Biochemist: The target is a deoxynucleoside kinase domain-containing protein from Micrococcales: MGAGATTVSNVILRRWDADPLLEDQIETNNPFFKDAQTDPERWAFSSQAHFLAASVERHARLRALLETTETDFVVEDRTPFEHHGAYVLSAYRLGHLSEREYELLTKLAREIEKQYLIPDLLVYREMTDEQLVERVLTRGRDGESADHGRLSSIHEAFEAFADKWDRSPLTRVPADLDVLDPDGEETLVHSLSTVLGSPKR

The starting nanobody, numbered sequentially, is: EVQLVESGGGLVQAGGSLGLSCSASGLNFKRYIMGWYRQAPGKQREFVARIVGERYTKYADTVKGRFTISRDNAKNTVYLQMNSLKPEDTAVYYCSSSNFLEPEYWGQGTLVTVSS

Predicted structure:
């Protein structure tokens, strides 16, 4: 969520020949998102179910883009797998989902994920809990909470997701690499060039 | 223990084709970027091809359009189809694997000789 994926994606889009599939309106388009922030035990299931459905729609856009793109690859700032693997898990650990609700969402996600394309490379931007809180407060997103307990829970769930990811190659971008700094950007570009090839510029 | 075993090398005439394969064991194959490198006598090892995930491929300029890398994750095998072979393609071909977090692994190599 606030892990800096958009910043890394923008570097890749500037430096390589790639098409974007970026989504920063997913919370705005979820009619349960704000309700789940204020009354999570009542609304978390509905909010998570909506995000799972939105992931299916987003994946259809990915398939269409891959069929028409003339670039070397497509860059997504999210994967459909992280929704169950991180967000649903976090909501369950916080007690916002009953056992039966978690089991149902797990079953649903498992069936949906069978049809998803596996990303060829997963780039995971590490952040500390402190960095995550600072970015949420600085961004000022409508409906987004700066609650340390929730942010720490989602951060831990994302770390578990990244640690367990075994469907394709994964690389980590260290929390202390300042990608907005020109030297940090060049460090990132150099690291990715061994995989993606030389940047276009 | 990680093991990469190449096969399919041999002697072929210029203009011919040859398919290499590399079986991987001791690793979670899907997590690895797989590649092919080659080393001609008296020269440094050079990049030939790489496949990231299931579909993203890169090739050295000298082989683009003639060579195709592919992988079969169910068989833990990566392939290099070499077409329109030239005498300068003569080399020992090495399979490689990498996942960013671990050392790169190498096979023992397979010799490809292209006669004129």
């Amino acid at each position: 969520m606030g892990a800096g994926a958009t910043t890394v994606s923008n570097v890749i889009l500037r430096r390589w020949d790639a098409d974007p599939l970026l989504e920063d309106q997913i919370e705005t388009n979820n009619p349960f998102f704000k309700d789940a922030q204020t009354d999570p035990e009542r609304w978390a299931f509905s909010s998570q179910a909506h995000f799972l459905a939105a992931s299916v729609e987003r994946h259809a856009r990915l398939r269409a883009l891959l069929e028409t793109t003339e670039t070397d690859f497509v860059v997504e700032d999210r994967t459909p797998f992280e929704h169950h693997g991180a967000y649903v898990l976090s909501a369950y650990r916080l007690g916002h989902l009953s056992e039966r609700e978690y089991e149902l969402l797990t079953k649903l996600a498992r069936e949906i994920e069978k049809q998803y394309l596996i990303p060829d490379l997963l780039v995971y931007r590490e952040m500390t809990d402190e960095q995550l809180v600072e970015r949420v407060l600085t961004r000022g997103r409508d409906g987004e909470s700066a609650d340390h307990g929730r942010l720490s829970s989602i951060h831990e769930a994302f770390e578990a997701f990244a640690d367990k990811w075994d469907r394709s190659p994964l690389t980590r971008v260290p929390a202390d690499l300042d990608v907005l700094d020109p030297d940090g950007e060049e460090t990132l570009v150099h690291s990715l060039s061994t995989v993606l090839g030389s940047p276009k510029r | 223990e990680v093991q990469l075993v190449e096969s399919g090398g041999g002697l072929v005439q210029a203009g011919g084709s040859l398919g290499l394969s590399c079986s991987a064991s001791g690793l979670n194959f899907k997590r690895y970027i797989m590649g092919w490198y080659r080393q001609a006598p008296g020269k440094q090892r050079e990049f030939v091809a790489r496949i990231v995930g299931e579909r993203y491929t890169k090739y050295a300029d000298t082989v683009k359009g003639r060579f195709t890398i592919s992988r079969d994750n169910a068989k833990n095998t990566v392939y290099l189809q070499m077409n329109s072979l030239k005498p300068e393609d003569t080399a020992v071909y090495y399979c490689s694997s990498s996942n960013f977090l671990e050392p790169e692994y190498w096979g023992q190599g397979t010799l490809v000789t292209v006669s004129s």

Structural biologist: Every structure and binding outcome here is computed, not measured.

Biochemist: What does Asn28→Gln + Arg50→Lys + Phe100→Leu do to the nanobody?

Structural biologist: In CDR1, Asn28 grazes target Asp166. Arg50 in CDR2 hydrogen-bonds to the target's Thr194 backbone and touches Val195, while Phe100 in CDR3 rests on Thr171 and Val195. Predicted affinity decreases sharply. No reliable pose emerges, and no single mutation can be blamed.

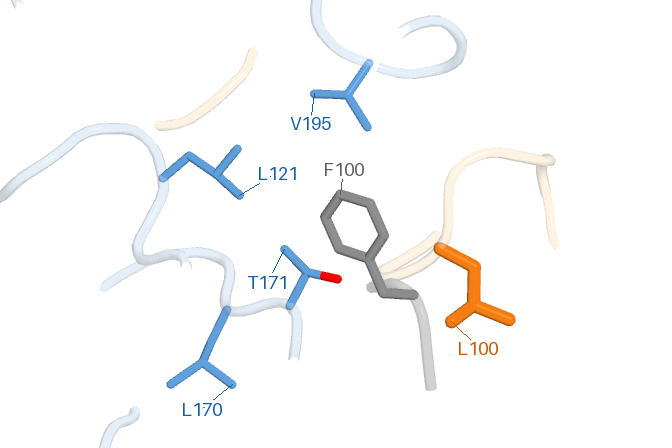
Phe100→Leu overlaid on the starting pose near target Thr171 and Val195, with the old side chain gray, the new orange and target residues blue. Each close-up shows one of several predicted models, with close polar atoms joined by dashes; a bond that most other predictions lack is treated as absent in the text.

Biochemist: And Ile33→Leu + Phe100→Tyr?

Structural biologist: Ile33 in CDR1 lies against target Pro169 and Val195, the latter shared with Phe100. The variant ranks far worse, with its placement uncertain.

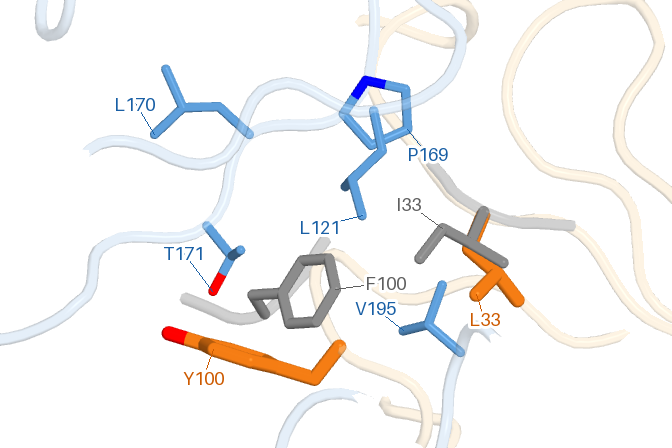
Ile33→Leu + Phe100→Tyr overlaid on the starting pose near target Pro169, Thr171 and Val195.

Biochemist: What about Tyr56→Phe in CDR2?

Structural biologist: Tyr56 contacts target Phe73, Asp120 and Leu196, and hydrogen-bonds to the Leu196 backbone. This is predicted to destabilize the complex severely. There is no dependable pose, but phenylalanine lacks the hydroxyl, suggesting that the hydrogen bond matters.

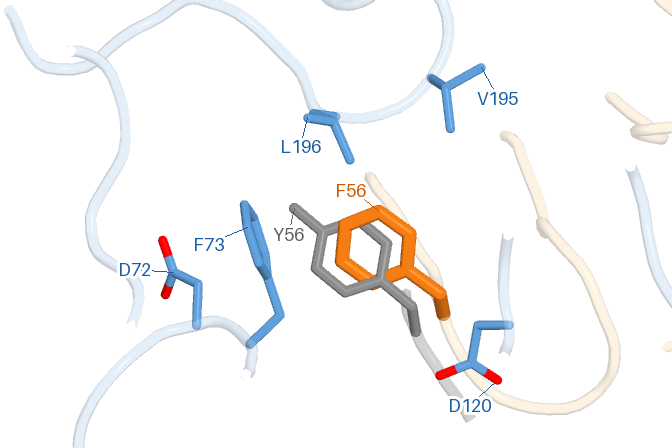
Tyr56→Phe near target Phe73, Asp120 and Leu196.

Biochemist: Lys30→Ser, in CDR1?

Structural biologist: Lys30 leans on target Arg167. The variant is predicted to bind much worse and has no settled pose. Lost packing might contribute, but the cause is unclear.

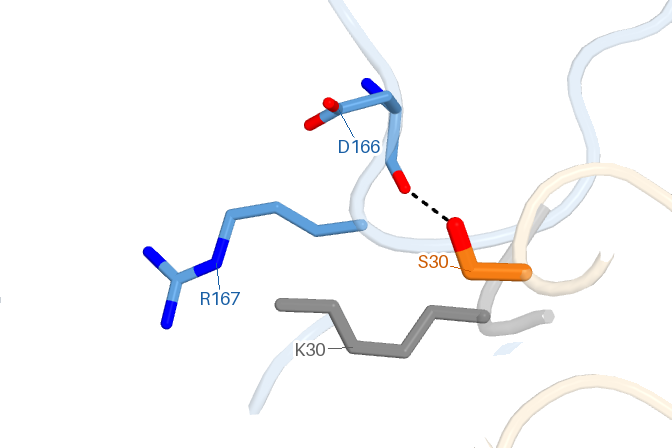
Lys30→Ser near target Asp166 and Arg167.

Biochemist: How does Ile33→Leu fare alone?

Structural biologist: It changes the side chain on target Pro169 and Val195, and ranks far worse, without a trustworthy pose. Leucine is similarly hydrophobic but branches farther out, so shape may be the problem.

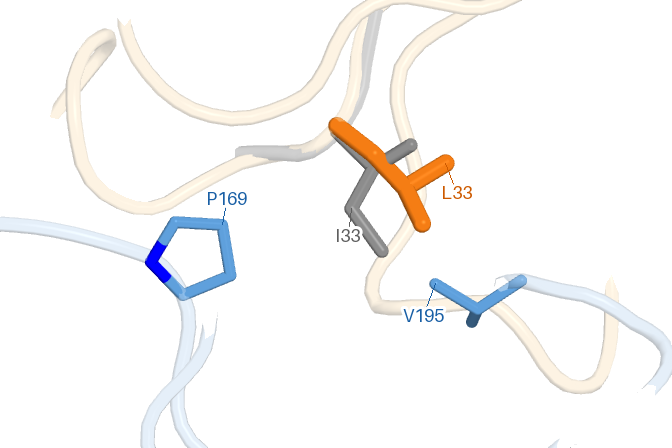
Ile33→Leu overlaid on the starting pose near target Pro169 and Val195.

Biochemist: Take Lys30→Arg + Arg31→Asn + Arg50→Met.

Structural biologist: The original residues meet target Arg167, Asp166 and Thr194/Val195, respectively. Predicted affinity decreases steeply, leaving the pose unresolved. Methionine cannot donate arginine's side-chain hydrogen bond, though any of the mutations could be responsible.

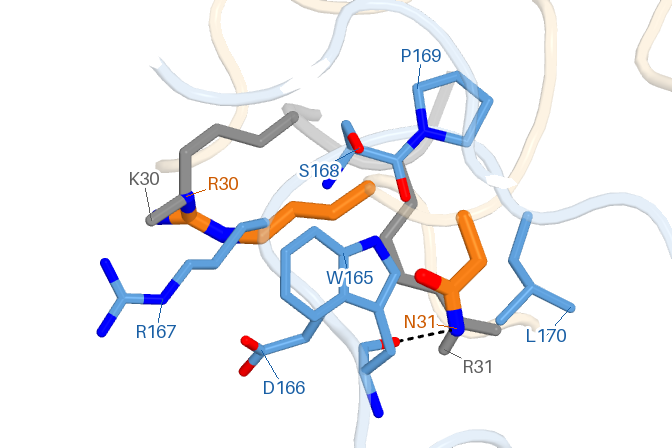
Lys30→Arg + Arg31→Asn near target Asp166 and Arg167.

Biochemist: What of Val52→Ile + Phe100→Leu?

Structural biologist: Val52 in CDR2 and Phe100 both touch Val195 on a target helix. The pair is predicted to destabilize the complex greatly. With no credible pose, I cannot separate their effects.

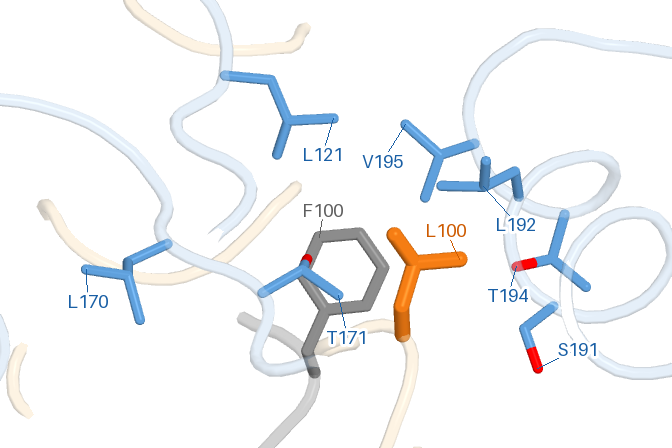
Phe100→Leu near target Leu170, Thr171 and Val195.

Biochemist: Asn28→Thr + Tyr56→Phe?

Structural biologist: Asn28 only brushes target Asp166, whereas Tyr56 bonds to the Leu196 backbone. This ranks far worse and finds no firm placement, much like Tyr56→Phe alone.

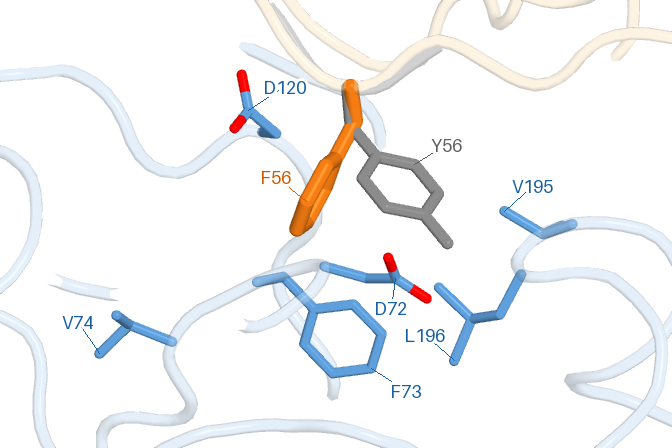
Tyr56→Phe overlaid on the starting pose near target Phe73 and Leu196.

Biochemist: And Tyr32→Asp + Phe100→Tyr?

Structural biologist: Tyr32 in CDR1 skims target Pro169, and Phe100 covers Thr171 and Val195. The variant is predicted to bind far worse, with no convincing pose. Added polarity may suit this largely nonpolar patch poorly.

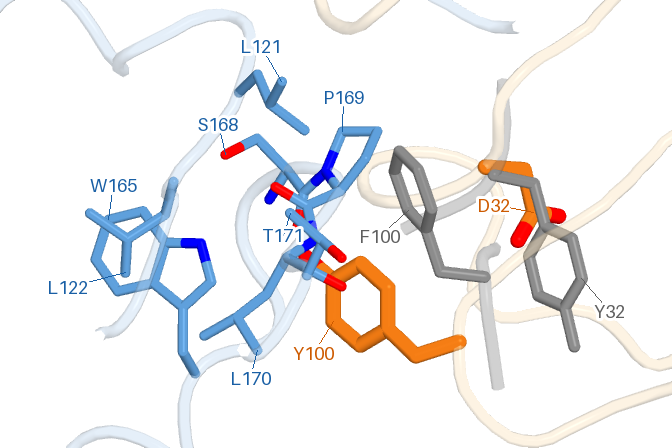
Tyr32→Asp + Phe100→Tyr overlaid on the starting pose near target Pro169 and Thr171.

Biochemist: How about Lys30→Leu + Glu54→Lys?

Structural biologist: Lys30 touches target Arg167, and Glu54 in CDR2 hydrogen-bonds through its backbone to Asp120. Predicted affinity decreases heavily, and no clear pose explains why. The starting sequence remains the working design.

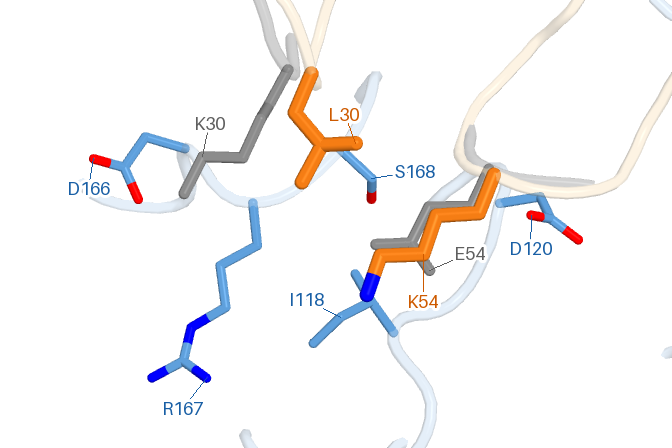
Lys30→Leu + Glu54→Lys overlaid on the starting pose near target Asp120 and Arg167.

Biochemist: What happens with Arg31→Thr?

Structural biologist: Arg31 rests against Asp166 in a target loop. The variant ranks better and becomes the working design. Thr31 keeps that contact and adds target Ser168. Arginine showed no salt bridge here, so a compact polar residue may simply fit the loop more closely.

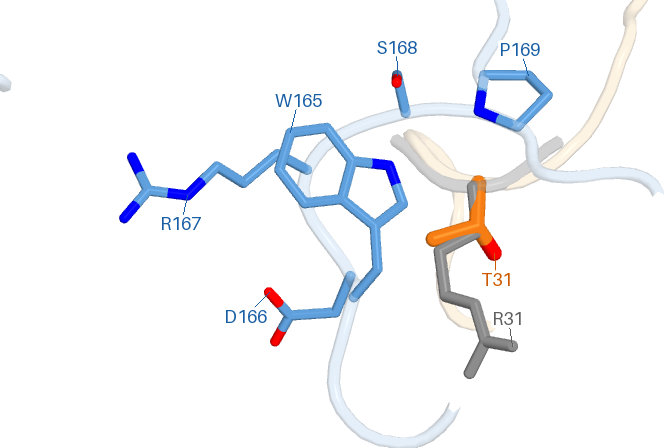
Arg31→Thr near target Asp166 and Ser168.

Biochemist: Then Arg55→Phe, in CDR2?

Structural biologist: Arg55 hydrogen-bonds to the target's Ile118 backbone and engages Asp120 through packing, a salt bridge and its own backbone. The mutation is predicted to destabilize the complex and is dropped. Only the backbone bond to Asp120 survives, so this acidic site probably wants a positive hydrogen-bond donor.

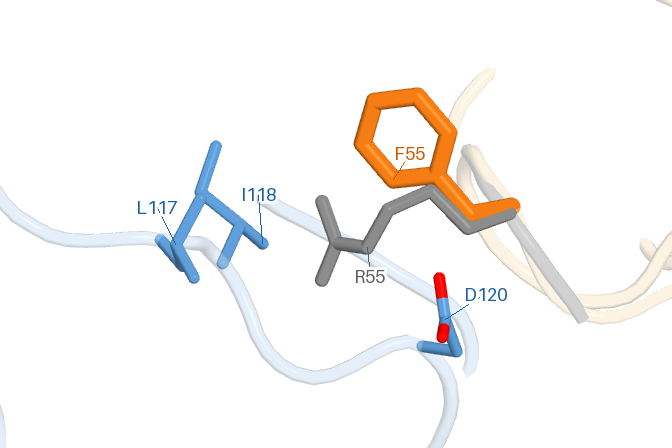
Arg55→Phe near target Ile118 and Asp120.

Biochemist: Glu54→Gln + Lys58→Leu?

Structural biologist: Glu54 has its backbone bond to target Asp120, and Lys58, also in CDR2, touches Leu196. Predicted affinity increases, and both join the working design. Those contacts persist, while Arg50 stops touching target Val195. Removing a negative charge near Asp120 could help, as could pairing leucine with leucine, but neither is isolated.

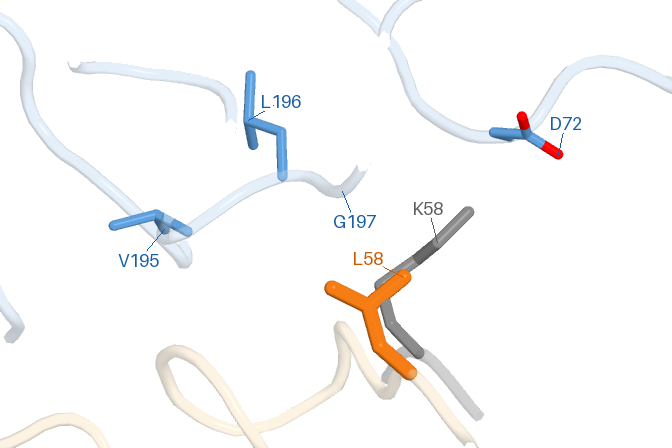
Lys58→Leu near target Leu196.

Biochemist: What does Val52→Leu do?

Structural biologist: Val52 sits on target Val195. The variant ranks worse than the working design. Leu52 trades that contact for target Asp120 and Leu121, perhaps because it is too long for valine's niche.

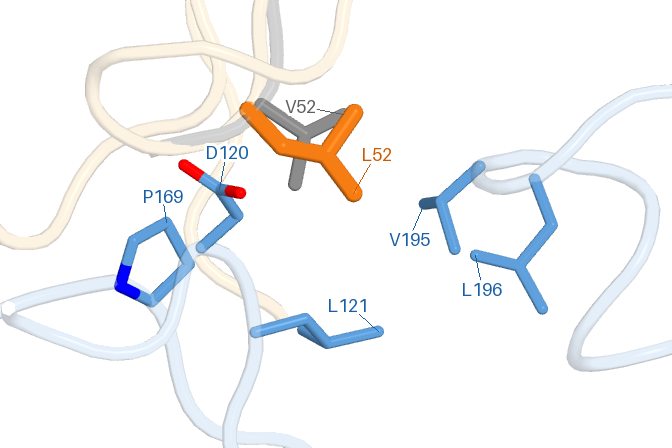
Val52→Leu near target Asp120, Leu121 and Val195.

Biochemist: And Asn28→Thr + Ile33→Val + Val52→Leu?

Structural biologist: Asn28 is barely against target Asp166, Ile33 touches Pro169 and Val195, and Val52 touches Val195. The combination is predicted to bind much worse and is discarded. Thr28 has no lasting contact, Val33 keeps isoleucine's partners, and Leu52 reaches target Asp120, Leu121 and Val195. Arg50 also regains Val195, so the contacts do not explain a loss this large.

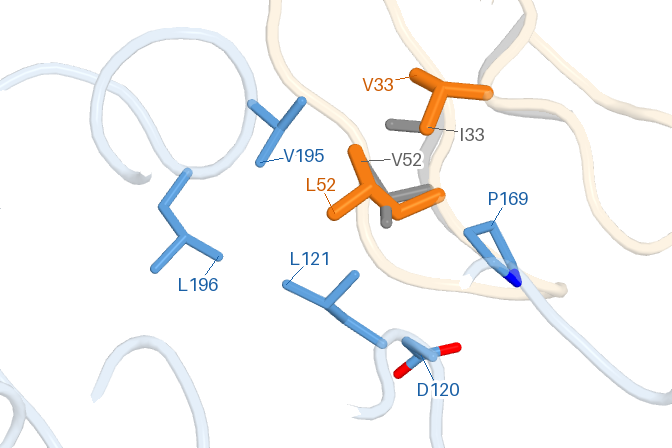
Ile33→Val + Val52→Leu near target Asp120, Pro169 and Val195.

Biochemist: What about Lys30→Ser + Ile33→Val + Phe100→Pro?

Structural biologist: In the working design, Lys30 only skirts target residues Asp166 to Pro169. Ile33 touches Pro169 and Val195, and Phe100 spans Leu121, Leu170, Thr171 and Val195. Together the mutations are predicted to stabilize the complex, and they are kept.

Ser30 meets target Arg167, Val33 retains Pro169, and Pro100 lies along Pro169, Leu170 and Thr171. Thr31 loses target Ser168, but the nanobody's Leu101 now touches Val195 and makes a backbone hydrogen bond to Thr194. Smaller side chains and a stiffer CDR3 may let Leu101 reach the helix. Ser30 and Val33 both appeared in poorer variants, so context seems to matter, and no single mutation earns the credit.

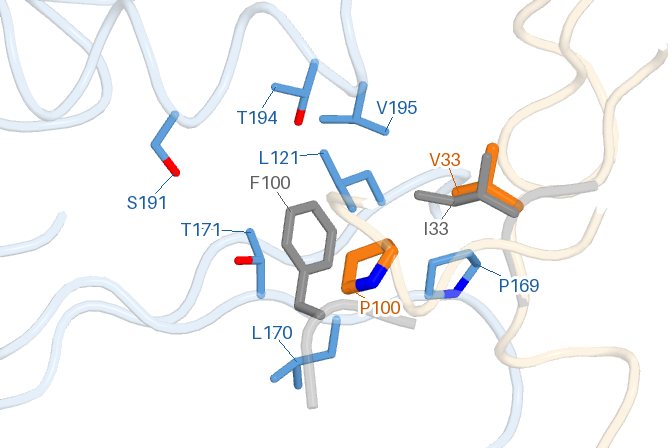
Ile33→Val + Phe100→Pro near target Pro169, Leu170 and Thr171.

Biochemist: And Arg50→Leu?

Structural biologist: Arg50 hydrogen-bonds to the target's Thr194 backbone. Predicted affinity decreases drastically, and no reliable pose remains. Leucine cannot supply that bond. The variants containing lysine or methionine here also ranked far worse, which is consistent with a need for arginine's reach and guanidinium group.

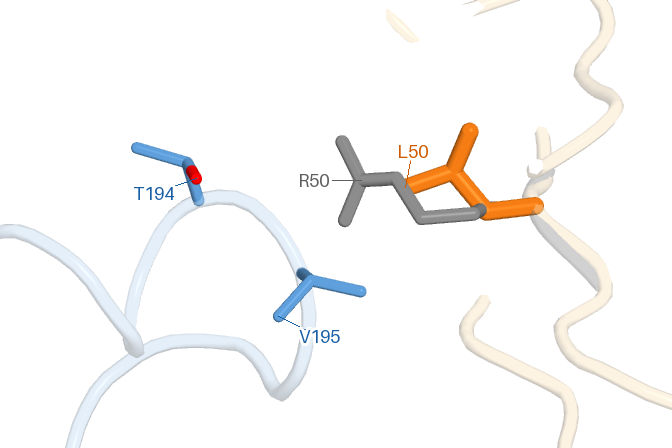
Arg50→Leu overlaid on the working design's pose near target Thr194 and Val195.

Biochemist: Which design comes out best overall?

Structural biologist: The one carrying Lys30→Ser + Arg31→Thr + Ile33→Val + Glu54→Gln + Lys58→Leu + Phe100→Pro. It ranks far better than the start and has a confidently predicted interface.

Its sequence is: EVQLVESGGGLVQAGGSLGLSCSASGLNFSTYVMGWYRQAPGKQREFVARIVGQRYTLYADTVKGRFTISRDNAKNTVYLQMNSLKPEDTAVYYCSSSNPLEPEYWGQGTLVTVSS

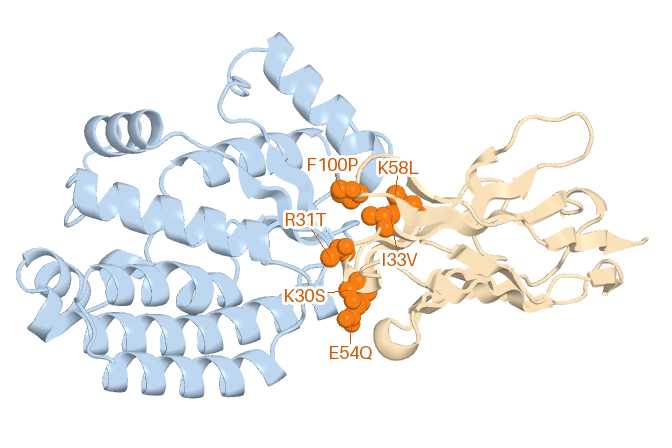
The final complex, with the target pale blue, the nanobody pale orange and the mutated side chains as orange spheres.

Biochemist: So what does this target want from a binder?

Structural biologist: The predictions favor polar anchors in CDR2. Binder Arg50 and Tyr56 bond to the target backbone at Thr194 and Leu196. Arg55 pairs with target Asp120, which the backbones of binder Gly53 and Gln54 also engage.

Around those anchors, they favor modest hydrophobic side chains: binder Val52 and Leu101 on target Val195, Leu58 on Leu196, and Val33 with Pro100 along Pro169 to Thr171. Small polar Ser30 and Thr31 suit the target's Asp166–Arg167 loop. Thr31 is supported on its own, whereas the other adopted mutations are supported only in combination.

The predictions argue against removing the hydrogen-bonding groups at binder positions 50, 55 and 56, and against leucine at 33 or 52, where shape appears to count as much as hydrophobicity.